Reshaping a nanobody against a DUF4296 protein

The surface this nanobody covered was mostly helical, with charged side chains at one end and a stretch of methionine and aromatic rings running toward a short loop. It belongs to a DUF4296 domain-containing protein from Ignavibacteria.

Target sequence: MKPVKKDSKIILCSLILLFFSLSCNKNKLSEDVAVKVYVEKIVVEEKYATQPDSIVFYKSKIFSKYNTSEEALKLFMYDLGFKSEFWNNFFKKADEYLIQLKKDRVID

Starting nanobody: QVKLEESGGGLVQAGGSLRLSCAASGRTSSIDRMGWFRQTPGKERELVAAISLGNGETHYADSVKGRFTISRDNAKSTVYLQMNSLKPEDTAVYYCAALDIETIHIYWGPGTQVTVSS

Co-folded model of the target and the binder:
């Protein structure tokens, strides 16, 4: 008789869906936030190119500031490469943000 | 740490073909995706074609579908763009790009000029 195995499979599927939903919510990165995180990350890496401990420290500050993670940015960047409109929009917004940071004298 | 070098650009008549190559050198082990962008003066750079080095999945801009084919040689860390049925509007500087997924960094080549004459 197999009803317990059926019940276990149903429960497991429900837990997997709930876990996946929670992971997606926690790790999902909006395009606008991803632009800012990516640009600020590159700026930190350039500014502190000879100081790897500073790169690690300031990158962690960026992720905390935007309530996100390196893994969320990786997932976003991975998905971006298959959608040509998003690549064009991403680079446009990234360039605009970098220009704004220079205008506001946050960076050189 | 990653250098990209494009080749195969040049002048061609409309209707003709060109094959672009992009070789990646340096720390290429975490390069997950490569692609081609193009830019004309006064316009923003646009994606032309991309390929996943992991599973081979491809993407194309609508303007090049059916005419351009991206392919890879993972052993050489090289991607190719076969451009057929070229049109004057395909005239641009073509840039190779590579995504390093471990460092979350996009590398760009210096670009190669493609000119399609009427």
């Amino acid at each position: 008789m197999k009803p317990v195995k059926k019940d276990s499979k149903i429960i497991l599927c429900s837990l997997i869906l709930l876990f996946f939903s929670l992971s997606c919510n926690k790790n999902k990165l909006s395009e606008d936030v991803a632009v800012k995180v990516y640009v600020e990350k590159i700026v930190v890496e350039e500014k502190y190119a000879t100081q790897p401990d500073s790169i690690v420290f300031y990158k962690s500050k960026i992720f905390s500031k935007y309530n996100t993670s390196e893994e969320a940015l990786k997932l976003f960047m991975y998905d971006l490469g298959f959608k040509s409109e998003f690549w064009n929009n991403f680079f446009k917004k990234a360039d605009e943000y970098l220009i704004q940071l220079k205008k506001d004298r946050v960076i050189d | 740490q990653v250098k990209l070098e494009e080749s195969g650009g040049g002048l061609v008549q409309a209707g003709g073909s060109l094959r672009l190559s992009c070789a990646a050198s340096g720390r290429t082990s975490s390069i997950d995706r490569m692609g081609w962008f193009r830019q004309t003066p006064g316009k923003e750079r646009e994606l032309v074609a991309a390929i996943s080095l992991g599973n081979g999945e491809t993407h194309y801009a609508d303007s090049v579908k059916g005419r351009f084919t991206i392919s890879r040689d993972n052993a050489k860390s090289t991607v190719y763009l076969q451009m057929n049925s070229l049109k004057p509007e395909d005239t641009a500087v073509y840039y190779c790009a590579a995504l390093d997924i471990e460092t979350i960094h996009i590398y760009w080549g210096p670009g190669t000029q493609v000119t399609v004459s009427s």

All structures and binding effects here came from computational prediction rather than measurement. Numbering runs sequentially along each chain, with no antibody scheme. Replaced residues are always the binder's, and the partners they touch are the target's. Each mutant was built on and compared with the reference, the best design up to that point.

The first mutant was R33W+N55S+H105P. Arg33 in CDR1 had hydrogen-bonded to the Tyr78 backbone and touched Gly81 and Phe82, Asn55 in CDR2 had no steady partner, and His105 in CDR3 lay against Ile42. In silico, the combination should sharply lower affinity. No reliable complex emerged, and proline may have distorted CDR3.

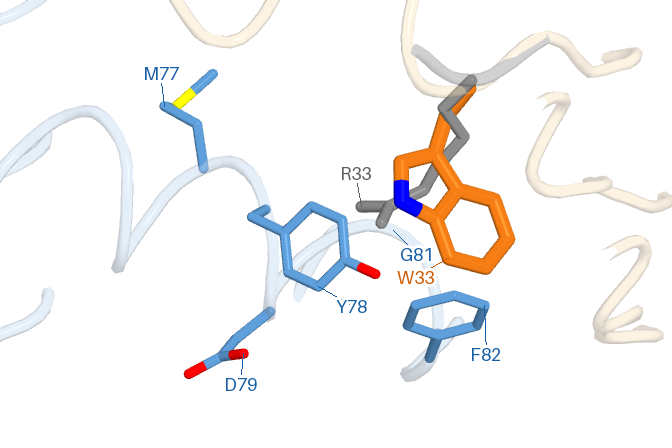
R33W overlaid on the earlier design's pose near Tyr78, Gly81 and Phe82, with the old side chain gray, the new one orange and target residues blue. The close-ups each come from a single predicted structure, whose polar contacts are dashed; only those that persist from model to model count as bonds in the text.

T103H+H105R changed neighbors in CDR3, where the Thr103 backbone bonded to Lys41 and His105 touched Ile42. The predicted consequence was stronger binding, and this became the reference. His103 kept the backbone bond, while Arg105 stayed on Ile42 and formed salt bridges with Glu45 and Glu46, a likely source of the gain. The binder's Ile106 also gained a backbone bond to Tyr38.

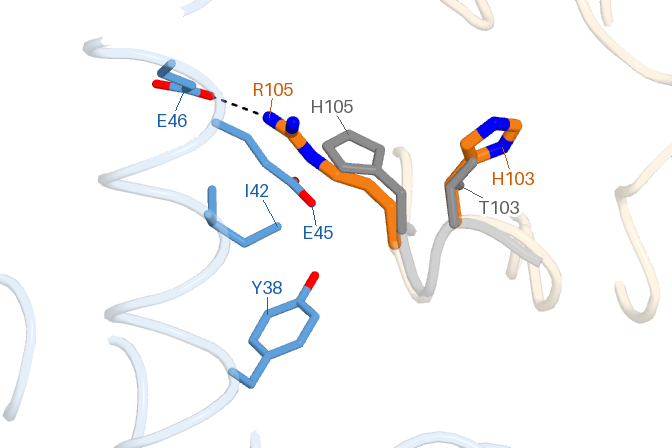
H105R and T103H with Tyr38, Ile42, Glu45 and Glu46.

R33I+I101F+I104M replaced two residues touching Tyr78, along with Ile104, which nestled among Lys41, Glu70, Leu73, Lys74 and Met77. For binding, this presumably made the nanobody far inferior to the reference. The model could not place it convincingly, leaving the cause unclear.

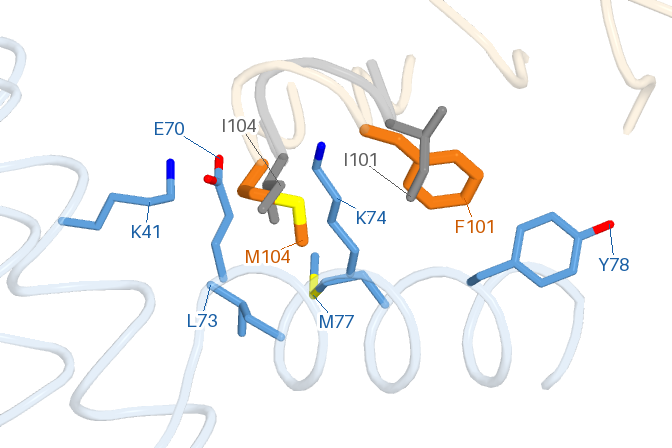
I104M and I101F with Lys41, Glu70, Leu73, Lys74, Met77 and Tyr78.

I104F+I106W altered that same pocket residue and Ile106, which rested on Met77, Trp87 and Phe91. Relative to the reference, it was expected to bind much worse. There was no trustworthy pose, perhaps because the rings overfilled spaces that had held isoleucine.

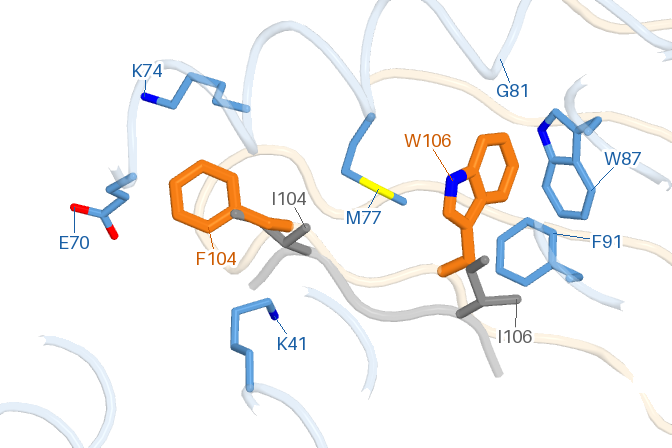
I104F and I106W with Lys41, Lys74, Met77, Trp87 and Phe91.

R33L+E57M+L99V involved Arg33 on Tyr78 and Phe82, Glu57 in CDR2 grazing Phe82, and Leu99 in CDR3 on Met77. Predicted affinity went down. Leu33 touched Gly81 and Phe82, Met57 added little, and Val99 traded Met77 for Trp87. The binder's Arg105 also ended up near the target's Lys41, so charge repulsion may have contributed.

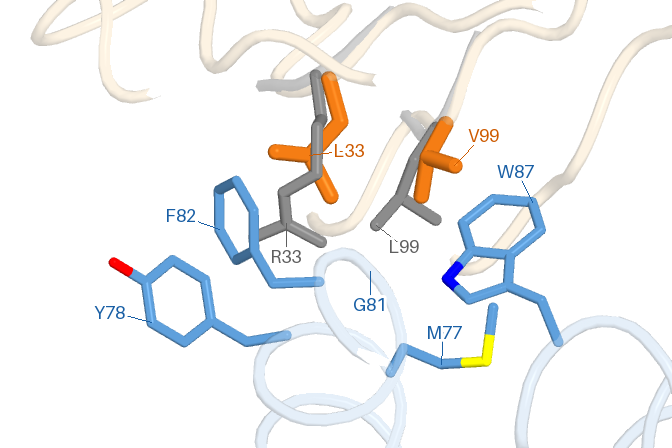
R33L and L99V with Met77, Tyr78, Gly81, Phe82 and Trp87.

In D32W+I104Q+R105W, the outgoing residues were CDR1's Asp32, which brushed Tyr78, the pocket-filling Ile104 and the salt-bridging Arg105. In silico, these replacements should greatly reduce affinity. No dependable arrangement was found, possibly in part because tryptophan cannot balance the target's glutamates.

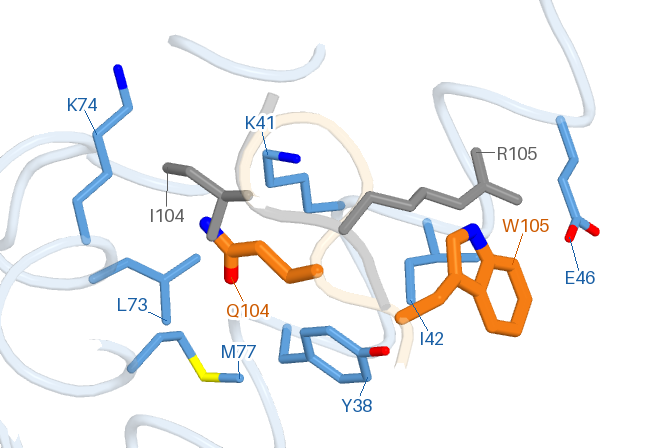
I104Q and R105W with Lys41, Ile42, Glu46, Leu73 and Lys74.

E102W+H103Y+I104S covered Glu102, loosely beside Lys74, His103, bonded through its backbone to Lys41, and Ile104 in its pocket. The modelled consequence was weaker binding. Trp102 hardly reached the target and Tyr103 kept the backbone bond. Ser104 kept its own bond to Lys41 but packed only against Leu73, suggesting it was too small.

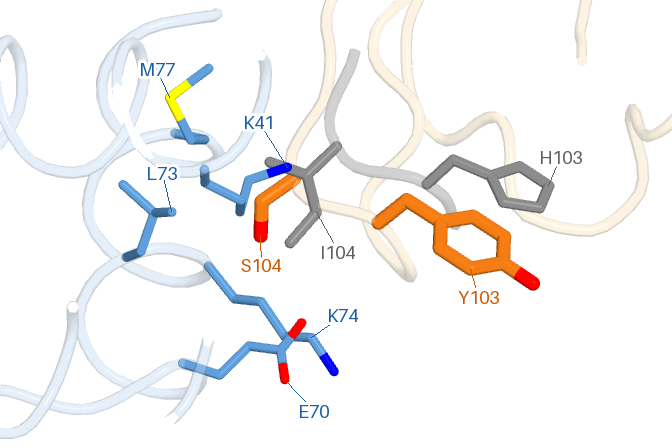
I104S and H103Y with Lys41, Glu70, Leu73, Lys74 and Met77.

R33T+I101L+I106V changed Arg33 on Tyr78 and Phe82, Ile101 on Lys74 and Tyr78, and Ile106 on Met77, Trp87 and Phe91. This presumably made a binder superior to the reference, and all three were carried forward. Thr33 touched only Phe82, Leu101 lay on Met77 and Tyr78, and Val106 kept Trp87 and Phe91. The contacts offered no clear explanation, but arginine's bond to Tyr78 was apparently dispensable.

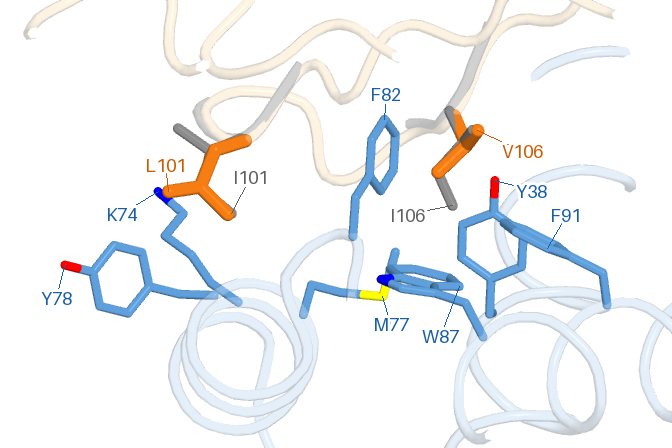
I106V and I101L with Tyr38, Met77, Tyr78, Trp87 and Phe91.

I104T stood alone, at a point when Ile104 packed against Lys41, Glu70, Leu73 and Lys74. It was predicted to bind better than the reference and took its place. Thr104 held the backbone bond, added hydrogen bonds to Lys41 and Glu70, and packed against Leu73, Lys74 and Met77. Threonine probably suited this partly charged, partly greasy pocket by offering both a hydroxyl and a methyl group on a compact branch.

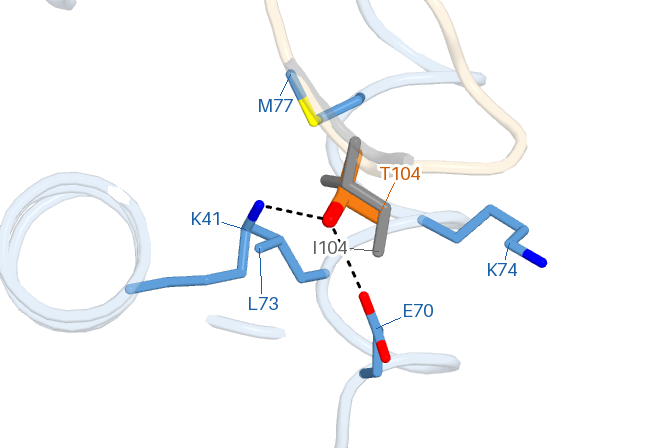
I104T with Lys41, Glu70, Leu73, Lys74 and Met77.

H59M+T104Y+V106M replaced His59 in CDR2, then against Lys83, the hydrogen-bonding Thr104, and Val106, then on Phe82 and Phe91. Predicted affinity fell steeply. The complex had no credible pose, plausibly because larger side chains crowded both CDR3 sites.

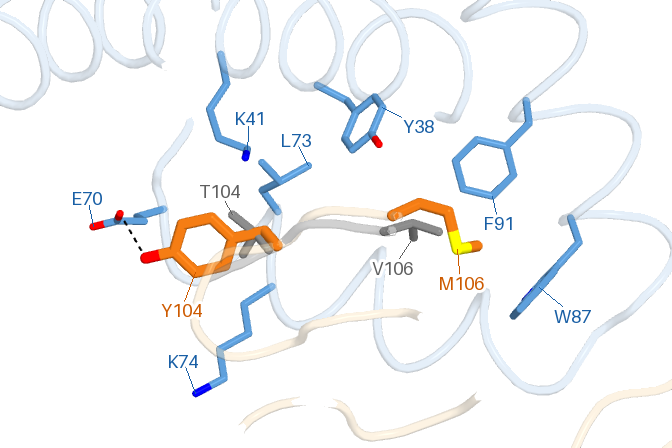
T104Y and V106M with Tyr38, Lys41, Glu70, Trp87 and Phe91.

H59Q changed only the histidine beside Lys83. In silico, it should leave affinity about the same, and the reference stayed. Gln59 leaned on Phe82 instead, while the binder's Phe37 lost Phe91. The position seemed tolerant of another polar side chain.

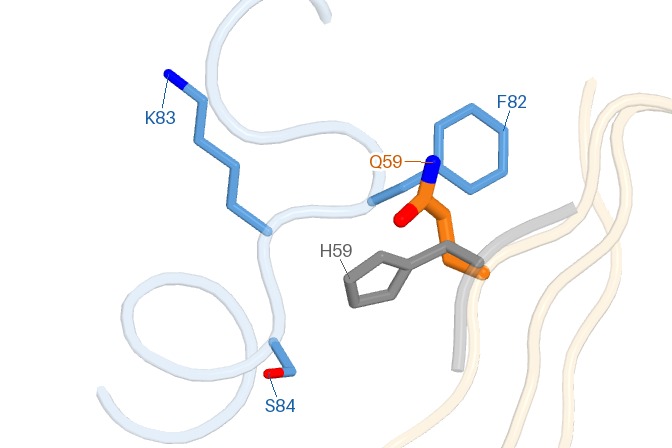
H59Q with Phe82, Lys83 and Ser84.

L99I+L101W exchanged two leucines on Met77, with Leu99 also touching Phe82 and Leu101 touching Tyr78. The computed consequence was greatly weakened binding. Ile99 moved to Trp87, and Trp101 spread over Lys74, Met77 and Tyr78. The binder's Leu47 lost its backbone bond to Asn88, although its Arg45 gained one, hinting that the nanobody had shifted unfavorably.

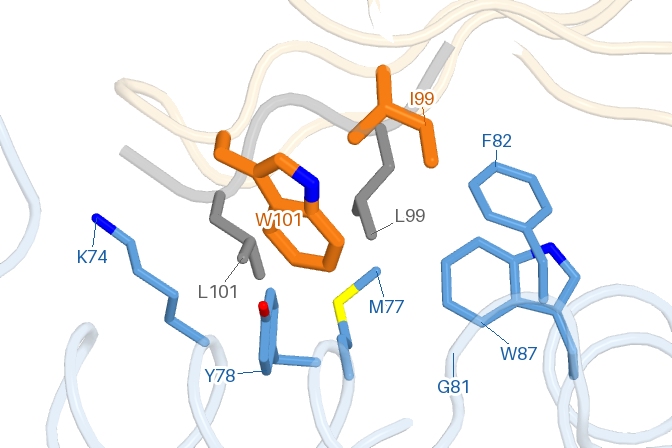
L101W and L99I with Lys74, Met77, Tyr78, Phe82 and Trp87.

V106Y replaced the valine that touched Phe82 and Phe91 and bonded through its backbone to Tyr38. It presumably left the binder inferior to the reference. Yet Tyr106 kept that bond, packed against Tyr38, Met77, Leu80, Trp87 and Phe91, and hydrogen-bonded to Trp87. Richer contacts did not mean a better fit, perhaps because the ring needed too much room.

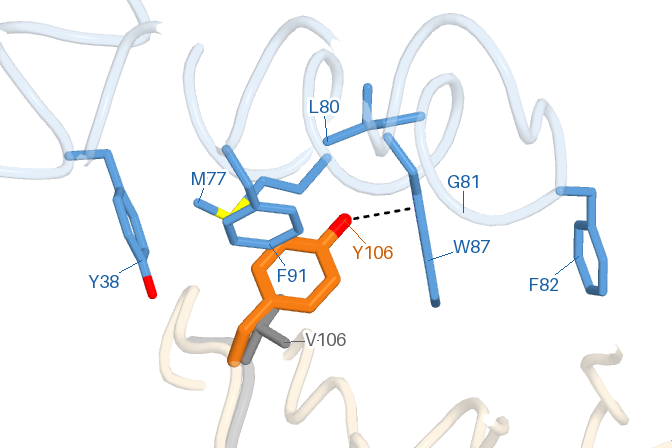
V106Y with Tyr38, Met77, Leu80, Trp87 and Phe91.

T33D+A50W+T104N altered Thr33 and CDR2's Ala50, both on Phe82, and Thr104 in the pocket. Relative to the reference, it was expected to bind far worse. Asp33 nearly lost Phe82, while Trp50 stayed against it. Asn104 bonded to the backbones of Glu70 and Lys74 but lost Met77. A charge beside Phe82, added bulk or poorer pocket packing could each have been responsible.

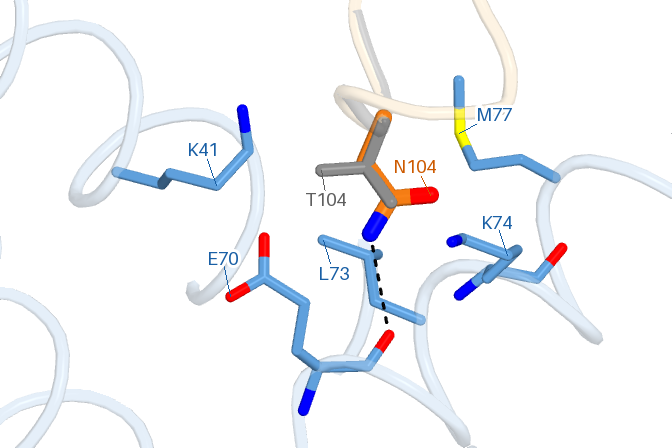
T104N with Lys41, Glu70, Leu73, Lys74 and Met77.

A50T changed just the alanine against Phe82. Predicted affinity stayed about level, so it was not kept. Thr50 only skimmed Phe82 while the binder's His59 settled onto that ring, possibly an even trade.

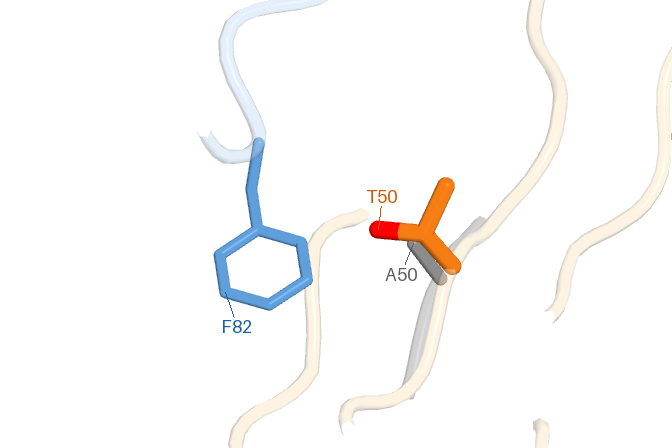
A50T with Phe82.

G35Y+A97P+L99F replaced CDR1's Gly35, which grazed Phe82, CDR3's Ala97, which packed on it, and Leu99 on Met77 and Phe82. In silico, the set should raise affinity, and it became the reference. Tyr35 reached Trp87, Phe99 lay on Met77, and Pro97 had no steady partner. The binder's Arg45 gained a salt bridge to Asp95 and its His59 bonded to the Phe82 backbone, though Thr104 lost its added bond to Lys41. The new rings may have filled space over the hydrophobic patch, but no replacement was isolated.

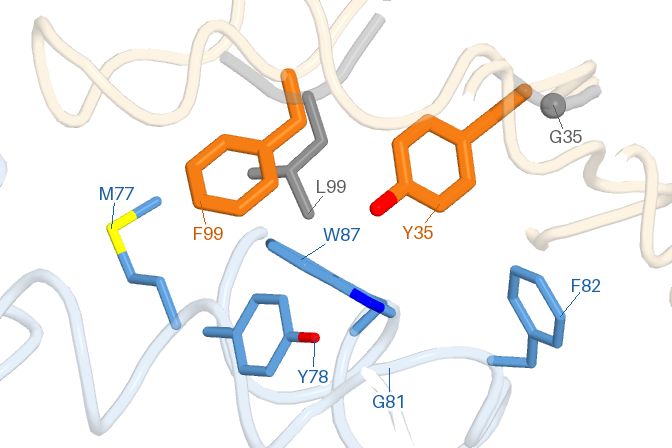
L99F and G35Y with Met77, Phe82 and Trp87.

Y35L+L101E+V106E changed Tyr35 on Trp87, Leu101 on Lys74 and Tyr78, and Val106 on Trp87 and Phe91. The predicted consequence was much weaker binding. No convincing complex formed, conceivably because burying glutamate against aromatic rings is costly.

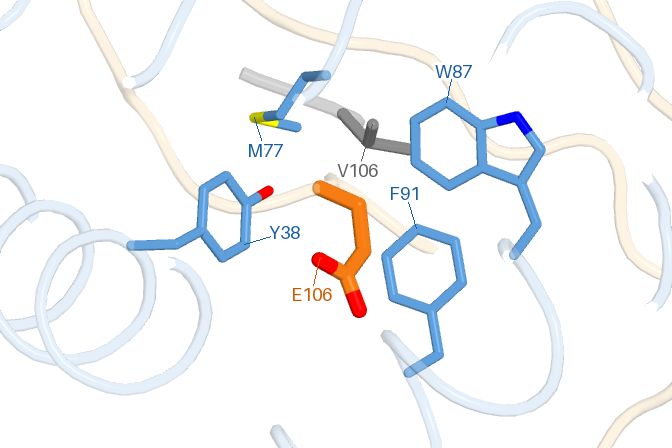
V106E overlaid on the earlier design's pose near Tyr38, Met77, Trp87 and Phe91.

T58F+R105K replaced Thr58 in CDR2, which brushed Phe82, and Arg105, which paired with Glu45 and Glu46. It presumably made a binder inferior to the reference. Phe58 remained peripheral, and Lys105 kept Ile42 but lost the salt bridges. Positive charge alone seemed insufficient without arginine's longer reach and broad guanidinium group.

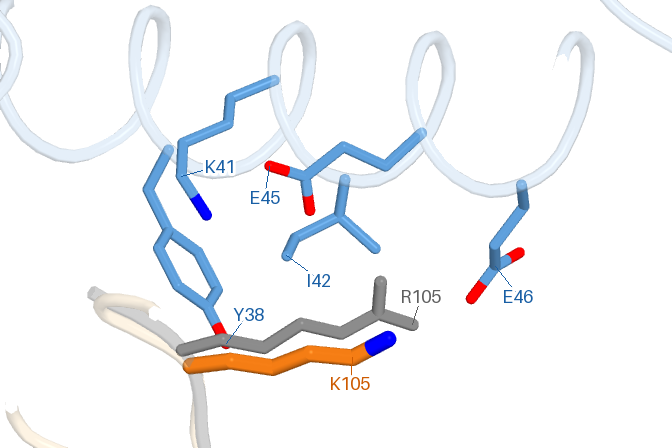
R105K with Ile42, Glu45 and Glu46.

The best design was therefore the one reached with G35Y+A97P+L99F. It had a confidently modelled interface and was predicted to bind far better than the start, carrying R33T+G35Y+A97P+L99F+I101L+T103H+I104T+H105R+I106V.

Final nanobody: QVKLEESGGGLVQAGGSLRLSCAASGRTSSIDTMYWFRQTPGKERELVAAISLGNGETHYADSVKGRFTISRDNAKSTVYLQMNSLKPEDTAVYYCPAFDLEHTRVYWGPGTQVTVSS

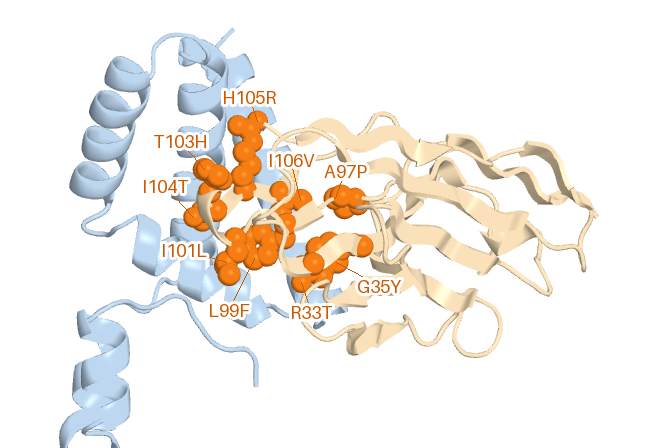
The final complex, with the target pale blue, the binder pale orange and side chains that differ from the start as orange spheres.

The predictions favor a CDR3 held by backbone bonds to the target's Tyr38, Lys41 and Lys74. Along it, they favor threonine at 104 for the pocket by Glu70 and Leu73, arginine at 105 for Glu45 and Glu46, and a compact hydrophobic residue at 106 for Trp87 and Phe91. Aromatics at 35 and 99 and leucine at 101 appear to suit Trp87, Met77 and Tyr78, though they arrived only in combinations. The unchanged framework residues Phe37, Glu44, Arg45, Leu47 and Trp108 cover the target from Ser84 to Asp95, while binder positions 50 and 59 tolerate modest changes. The predictions disfavor bulk at 104 and 106 and, less certainly, rings at 101, acids against the aromatic patch and losing arginine at 105.